# Designing a minibinder against a homocysteine S-methyltransferase family protein

The target was a homocysteine S-methyltransferase family protein from Lactobacillales, possibly a single domain of it.

Target sequence: DYIRAGADIVTTSTYQATLQGLAQVGVSESQAEDLIRLTVQLAKAAREQVWKSLTKEEKSERIYPLISGDVGPYAAFLADGSAYTGLYDIDKQGLKNFHLHRIELLLDERVDILALETIPNAQEAESLLALLAEDFLQVEAYMSFTSQHGKPIS

Starting binder sequence: SPKQRVLINANILGRTLEFLATIDRDGNFELRALGPDEPDREAQAAFAQLFADVDADDEDGGYDEEVYEDEDGRPVFRLRR

Predicted starting complex, target first:
């Protein structure tokens, strides 16, 4: 796939942008949806601006860039450093519910891949994998998993 | 049945591992080790064990784990509910 071939990627600014987090600062659900969709639209516009600036020779040597929809872990929503500890007080269904709507919006805006970034524990990794299998089959996805302590992650 | 595939790059205890995770709709999944021919089987098994232990104390239990080798000699960890 394109990631393993080293394709250029334009990333949406959605790593920490969740409906739940935006609601905590007074952003309505519909406004949060609009903001998330706008980030994809802006990434696509940035891609077009770069692509349009290339010469014919440069285009012949490159692949049209991919749009990556970034999904950060639940710990990024907490903003309390738990991304490096891997310990959560939420169950798997809660994690699925937390990630669902943002992923739906990213896919509805037709990002080329989902980037599930810096997932700190197996429970969240499993929850995301299961969510994709249940609701979003055939989505191109990449996950980075990082455990910083070596203790079992529950 | 259709399966979802996700490429996983894992950093565990300073070791970098790659897996292709495939998952079916029943929640059974495989972690197929990727990367160079040099096996880091201890780290690969430790990573797979993290998933096998998810929900281990649940009534449905965690996963039953099987390990086999693919045609290139790389381990494949099958996790079944």
């Amino acid at each position: 796939d394109y990631i393993r071939a080293g394709a250029d990627i334009v990333t949406t600014s959605t790593y920490q942008a969740t409906l739940q987090g935006l609601a905590q600062v007074g952003v309505s659900e519909s406004q949060a949806e609009d903001l998330i969709r706008l980030t994809v639209q802006l990434a696509k516009a940035a891609r077009e601006q770069v692509w349009k600036s290339l010469t014919k020779e440069e285009k012949s040597e490159r692949i049209y860039p991919l749009i990556s929809g970034d999904v950060g872990p639940y710990a990024a929503f907490l903003a309390d450093g738990s991304a490096y500890t891997g310990l959560y007080d939420i169950d798997k269904q809660g994690l699925k519910n937390f990630h669902l709507h943002r992923i739906e919006l990213l896919l509805d805006e037709r990002v080329d891949i989902l980037a599930l970034e810096t997932i700190p524990n197996a429970q969240e990794a499993e929850s995301l994998l299961a969510l994709l299998a249940e609701d979003f089959l055939q989505v191109e996805a990449y996950m980075s998993f990082t455990s910083q302590h070596g203790k079992p992650i529950s | 049945s259709p399966k979802q595939r996700v490429l996983i790059n894992a950093n565990i205890l300073g070791r970098t591992l790659e897996f292709l995770a495939t998952i079916d709709r029943d929640g059974n999944f495989e972690l197929r080790a990727l990367g160079p021919d040099e096996p880091d089987r201890e780290a690969q098994a430790a990573f797979a064990q993290l998933f096998a232990d998810v929900d281990a104390d649940d009534e449905d239990g965690g996963y039953d784990e099987e390990v086999y080798e693919d045609e290139d000699g790389r381990p494949v960890f099958r996790l079944r509910r």

All structures and outcomes here come from computed predictions, and no affinity was measured.

## 1. R25N and F51V

In the starting binder, the first baseline, loop residue R25 lay against target L137, while F51 in helix 1 covered target A122, A125 and E126. Replacing both was predicted to be severely damaging. The mutant had no reliable binding pose. Small alanines leave room for a large ring on the target helix, and valine probably could not fill it, though R25N may have contributed.

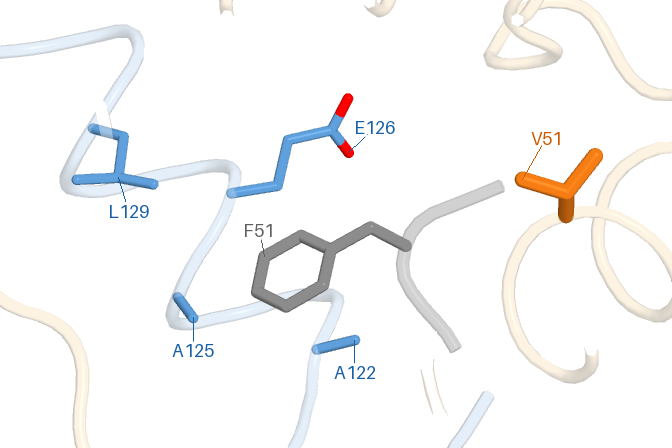
Binder F51V, overlaid on the baseline pose near A122, A125, E126 and L129, with the old side chain gray, the new one orange and target residues blue. In every panel, a dashed line is a polar contact in that particular model; a bond that most other predictions lack is treated as absent in the text.

## 2. L7W and A10Y

Both replacements fell in binder strand 1. L7 touched target R4 and Y142 and formed backbone hydrogen bonds with target A141 and M143, while A10 sat against target F145. The prediction was heavily damaging, and no dependable complex emerged. Paired strands must lie close together, and the bulky aromatics may have held them apart.

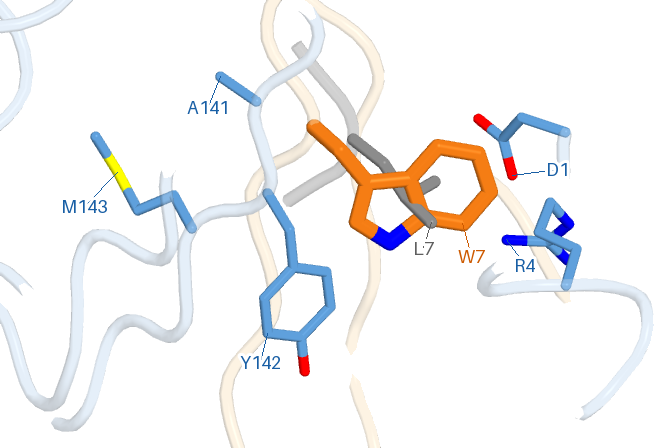
Binder L7W, overlaid on the baseline pose near target R4, A141, Y142 and M143.

## 3. I23V and F47K

Binder I23, in strand 2, contacted target L129 and A133, and F47, in helix 1, met target F145. This mutant was predicted to be severely damaging and could not be placed with confidence. Valine only trims a methyl group, whereas lysine brings a charge to an aromatic contact, making F47K the likelier cause.

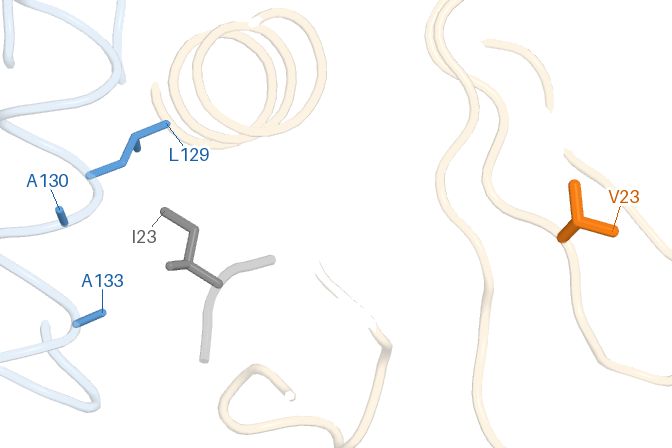
Binder I23V, overlaid on the baseline pose near target L129, A130 and A133.

## 4. L7V, I12M and L50H

Binder L7 lay against target R4 and Y142, while I12 in strand 1 and L50 in helix 1 both touched target F145. Together the replacements were predicted to be very damaging. V7 kept the backbone pairing and the Y142 contact, but M12 found no stable partner and H50 only grazed the target. Weaker hydrophobic cover of F145 may have outweighed the contacts gained elsewhere.

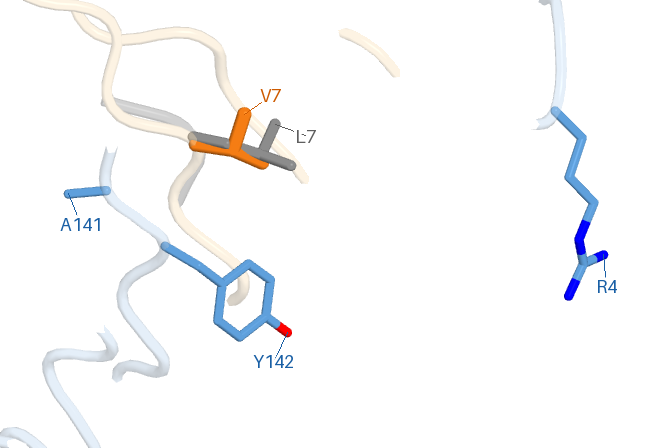
Binder L7V beside target R4, A141 and Y142.

## 5. P2D, Q4P and R25N

Binder loop residues P2 and R25 rested on target L137. Q4, in strand 1, touched target L132 and V139 and hydrogen-bonded to the backbone of target Q138 and V139. The combination was predicted to be damaging.

D2 and N25 made only glancing contacts. P4 lay against target L132 and A133 but, having no hydrogen to donate, lost the glutamine's bonds. New backbone bonds from binder R5 apparently did not compensate. Since a pose survived with R25N, suspicion in mutant 1 fell more on F51V.

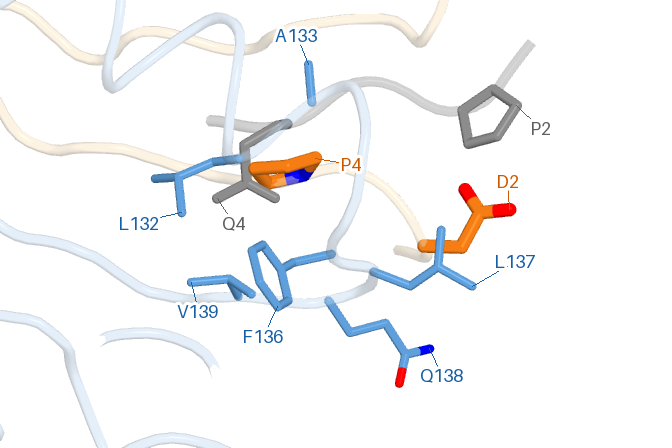
Binder Q4P and P2D near target L132, A133 and the F136–V139 loop.

## 6. D24E and F51L

Binder D24, in strand 2, just brushed target A133, while F51 spanned target A122, A125 and E126. The pair was predicted to be severely damaging, leaving no credible pose. Leucine is hydrophobic but lacks a broad, flat face, so, like valine, it may have covered this patch poorly.

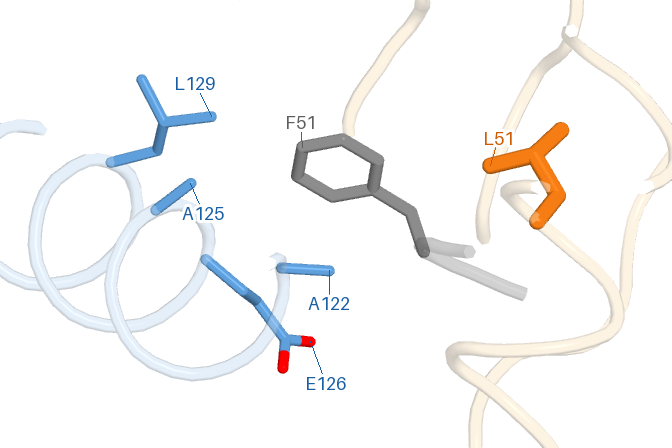
Binder F51L, overlaid on the baseline pose near target A122, A125, E126 and L129.

## 7. L7Y and F47Y

Tyrosines replaced binder L7, which lay by target R4 and Y142, and binder F47, which lay by target F145. A strongly damaging effect was predicted, with no trustworthy arrangement of the chains. A ring at position 7 may have crowded the paired strands, or the added hydroxyl at 47 may have been buried without a partner.

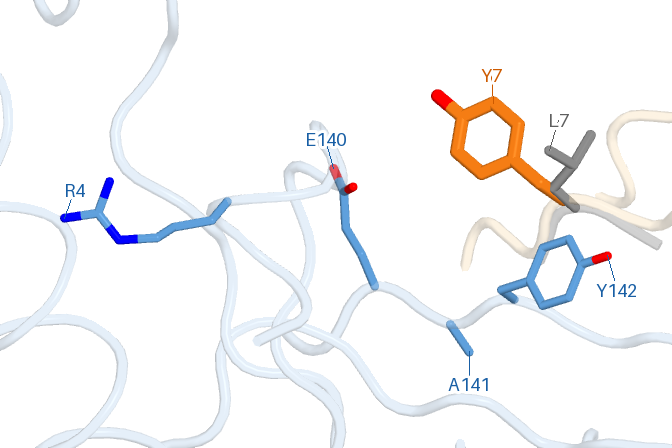
Binder L7Y near target R4, E140, A141 and Y142.

## 8. N9R, I23P and V54A

Binder N9, in strand 1, touched target Y142 and paired with the backbone of target M143 and F145. Binder I23 met target L129 and A133, and V54 in helix 1 met target A122, Q123 and E126. These replacements were predicted to be severely damaging, and the binding pose became uncertain. Proline lacks the backbone NH that a sheet uses, so I23P may have disturbed the binder's fold, although the long arginine could also have interfered.

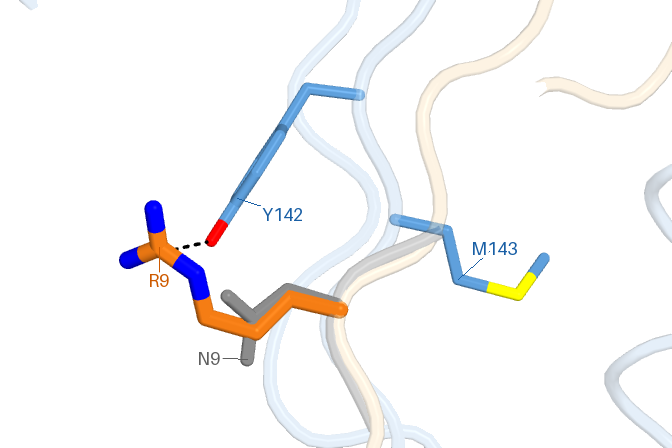
Binder N9R near target Y142 and M143.

## 9. I8V, A10Q and L34W

In binder strand 1, I8 contacted target M143 and A10 contacted target F145. Binder loop residue L34 lay at the fringe of target R4. The mutant was predicted to be highly damaging and yielded no convincing complex. As in mutant 2, a larger residue at position 10 may not have fitted against F145, but neither mutant tested this alone.

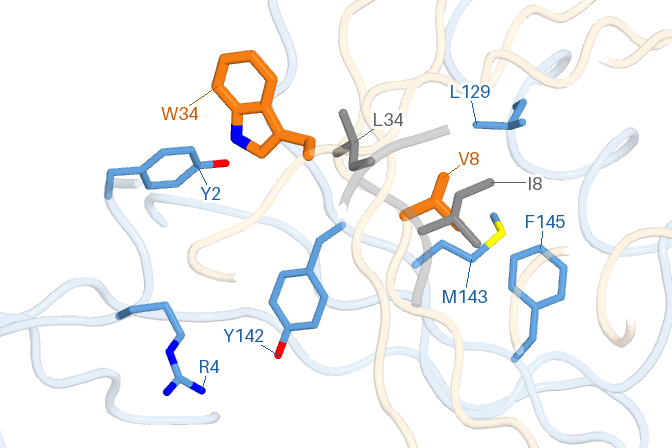
Binder I8V and L34W near target R4, Y142, M143 and F145.

## 10. I23V and R81H

Binder I23 sat on target L129 and A133. The binder's last residue, R81, formed a salt bridge with target E126 but also lay near the positive target K92. This pair was predicted to be advantageous, and the mutant became the baseline.

V23 retained the isoleucine's partners, and binder A21 now reached target L129. H81 scarcely contacted E126, and the salt bridge from binder E18 to target R4 disappeared. Closer packing around L129 or less repulsion from K92 could explain the gain. The result also pointed to F47K as the problem in mutant 3.

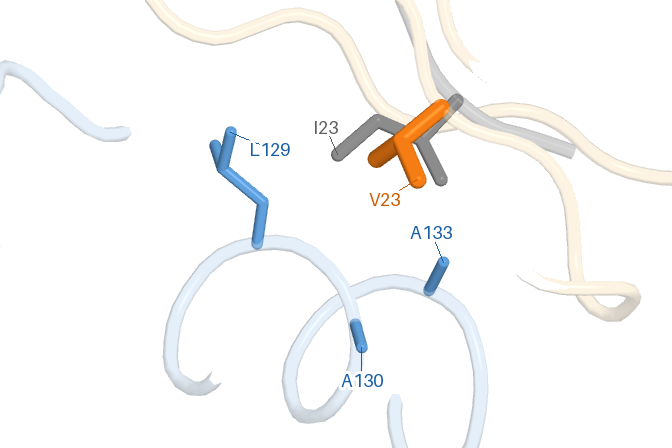
Binder I23V beside target L129, A130 and A133.

## 11. F29L and E59F

Binder F29, in strand 3, lightly touched target E126, and loop residue E59 had no lasting target contact. Changing them was predicted to be severely damaging, with no reliable pose. Such sparse contacts did not explain the result. F29 may have been supporting the binder's own core.

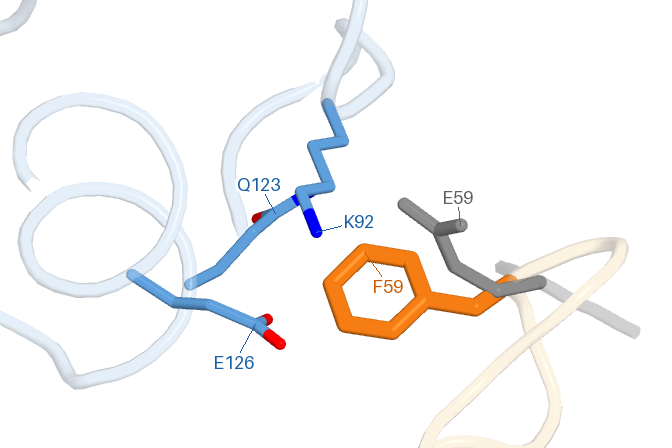
Binder E59F, overlaid on the baseline pose near target K92, Q123 and E126.

## 12. L7M, N11Y and F47Q

Binder L7 touched target Y142 and paired with target A141 and M143. Farther along strand 1, N11 bonded to the backbone of target F145, whose ring met binder F47. The prediction was again strongly damaging, and the binder found no settled position. Glutamine, like lysine and tyrosine before it, added polarity at 47, a plausible cost beside F145, though the other replacements could have shared the blame.

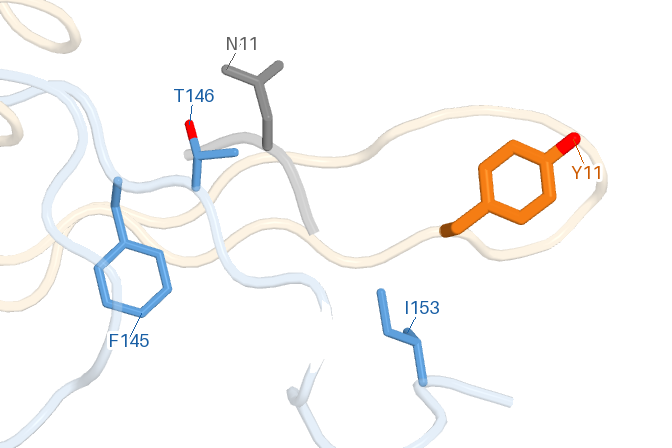
Binder N11Y, overlaid on the baseline pose near target F145, T146 and I153.

## 13. L50F and D53P

In binder helix 1, L50 contacted target F145, while D53 had no regular partner on the target. These replacements were predicted to be damaging. F50 lay against target G150 and K151 instead, and binder I12, L13 and A46 lost contacts with target P152 or I153. The larger ring may have displaced that end of the target, or the proline may have distorted the binder helix.

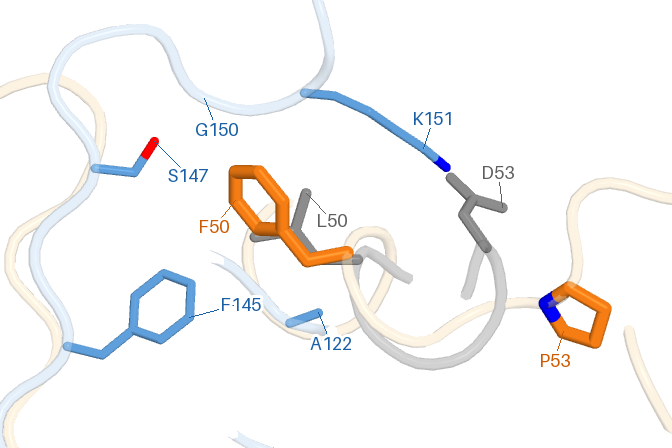
Binder L50F and D53P near target A122, F145, S147, G150 and K151.

## 14. Q4E, N11D and F47V

Binder Q4 now touched target L132 and A133 and bonded to the backbone of target V139. Binder N11 paired with target F145, which binder F47 also contacted. The set was predicted to be very damaging.

E4 and D11 kept their hydrogen bonding, but V47 had no consistent target contact, the pose moved, and binder I12 also left F145. Valine was probably too short to stand in for the ring. Added negative charge may also have suited this acidic target poorly.

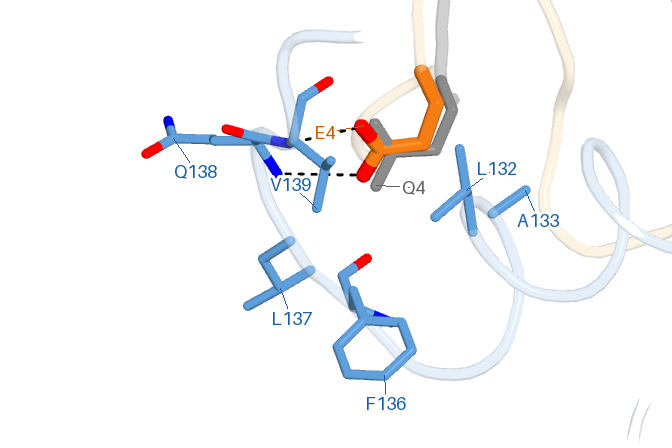
Binder Q4E beside target L132, A133 and the F136–V139 loop.

## 15. Q4K and N11Q

These replacements lay at opposite ends of the binder's pairing strand, where Q4 met target L132, A133 and V139, and N11 bonded to target F145. The mutant was predicted to be advantageous and was carried forward as the baseline.

K4 kept the old partners and also packed against target L137 and bonded to its backbone. Lysine plausibly suited the site because its hydrocarbon stem can lie on leucines while its amino group reaches backbone carbonyls. Q11 touched target T146 and extended the pairing to target S147, although binder I12 lost its contacts with target F145 and I153. Either replacement could have supplied the gain.

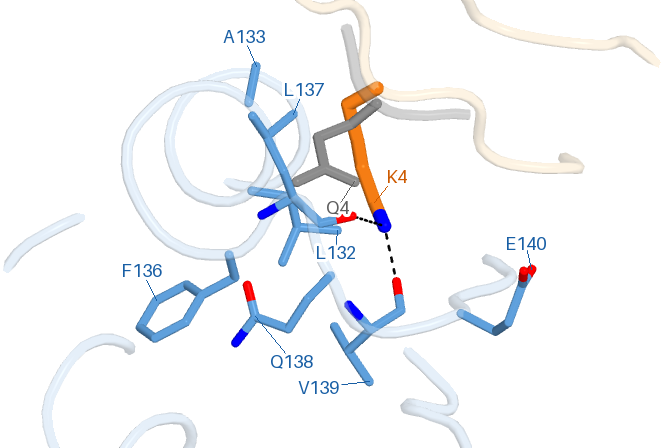
Binder Q4K beside target L132, A133 and residues F136–E140.

## 16. K4Q and E65Y

Binder K4, which contacted target L132, A133, L137 and V139, reverted to glutamine. Binder E65, in strand 4 and without a steady target partner, became tyrosine. The predicted effect was heavily damaging. Q4 still bonded to the target backbone but no longer engaged L137, and Y65 stayed out of contact. This was consistent with a preference for lysine, but the contacts hardly explained so large a drop, and E65Y may have affected the binder itself.

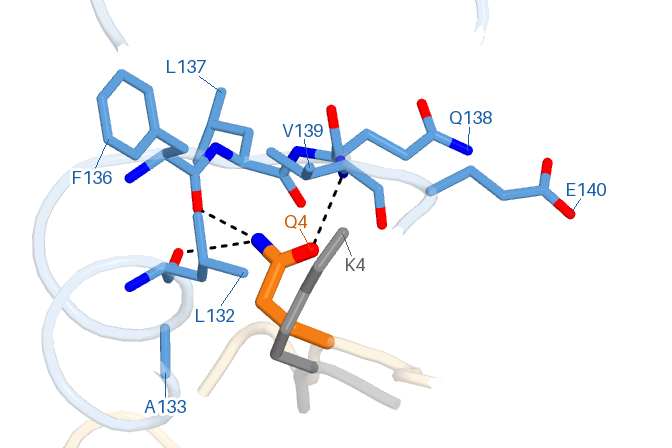
Binder K4Q beside target L132, A133 and residues F136–E140.

## 17. D24E, V54A and D55S

Binder D24 skimmed target A133, and V54 rested on target A122 and Q123. Next to it in helix 1, D55 formed a salt bridge with target K92 but lay close to the negative target E126. The replacements were predicted to be advantageous, giving a new baseline.

E24 and A54 made only faint contacts, S55 made no lasting one, and binder R25 gained a hydrogen bond to the backbone of target E134. That bond, or relief of repulsion from E126, may have outweighed the lost salt bridge. In hindsight, D24E and V54A seemed unlikely to have been the main problems in mutants 6 and 8.

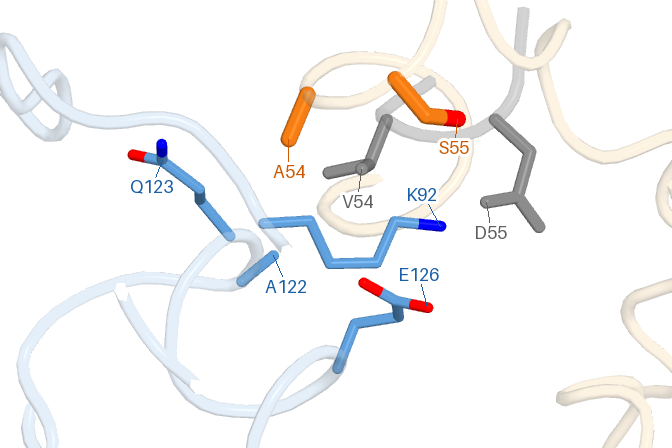
Binder V54A and D55S near target K92, A122, Q123 and E126.

## 18. K4R and F51D

Binder K4 lay on target L132, A133, F136 and L137 and bonded to the backbone of that loop, while F51 still covered target A122, A125 and E126. This pair was predicted to be severely damaging, with no dependable pose. Arginine preserves the positive charge, but aspartate removes the ring and puts an acid near E126, so F51D was the stronger suspect.

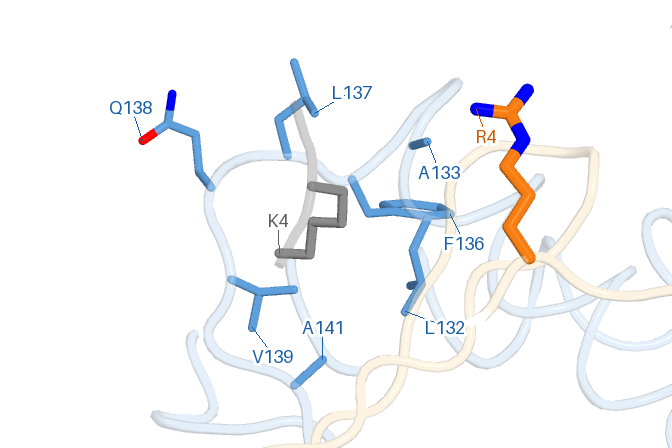
Binder K4R, overlaid on the baseline pose near target L132, A133 and the F136–V139 loop.

## 19. Q11M and A21L

Binder Q11 paired with target F145 and S147, and A21, in strand 2, touched target L129. The replacements were predicted to be very damaging, so the baseline stood. M11 preserved the pairing and touched target T146, and L21 still met L129. However, binder V23 lost L129, L7 lost its bond to target A141, and I8 lost target M143. The larger leucine may have wedged the binder's sheet away from the target.

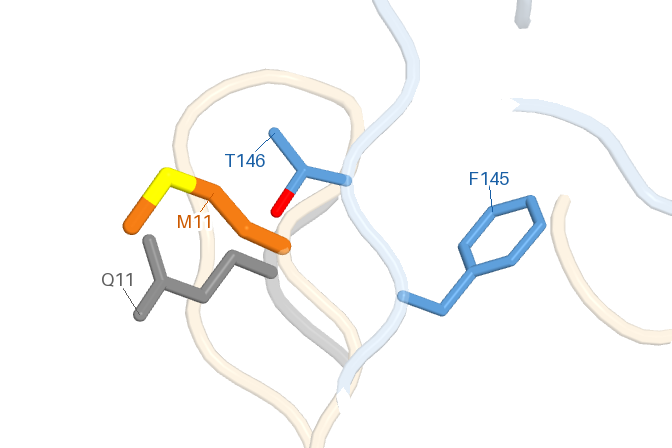
Binder Q11M beside target F145 and T146.

## The final design

Mutant 17 was the best overall, carrying Q4K, N11Q, I23V, D24E, V54A, D55S and R81H. Together these were predicted to be highly advantageous relative to the start, and the interface was modelled with confidence.

Final binder sequence: SPKKRVLINAQILGRTLEFLATVERDGNFELRALGPDEPDREAQAAFAQLFADASADDEDGGYDEEVYEDEDGRPVFRLRH

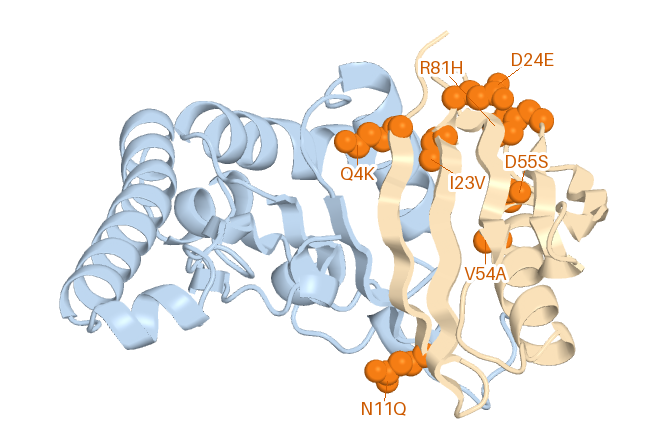
The final complex, with the target pale blue, the binder pale orange and side chains that differ from the start as orange spheres.

## What this target wants from a binder

The predictions favored a binder strand whose positions 7, 9 and 11 paired with the backbone of target A141, M143, F145 and S147. Modest side chains suited it: binder V6, L7 and I8 against target A141–M143, and a small A10 against target F145. At the ends, they favored lysine at 4, reaching the target's F136–V139 loop, together with glutamine at 11.

Hydrophobic packing carried most of the remaining modelled interface. The predictions favored binder F47 and L50 against target F145, F51 across target A122, A125 and E126, and compact A21 and V23 alongside F29 at target L129. Binder Y63 hydrogen-bonded to target E126, and R25 to the backbone of target E134. Near target K92 and E126, largely neutral residues at binder positions 55 and 81 were preferred despite the lost salt bridges.

The predictions argued against replacing binder F47 or F51, adding bulk at positions 7, 10 or 21, and putting proline into strands or the helix. Because every mutant combined replacements, these preferences remain inferences rather than isolated effects.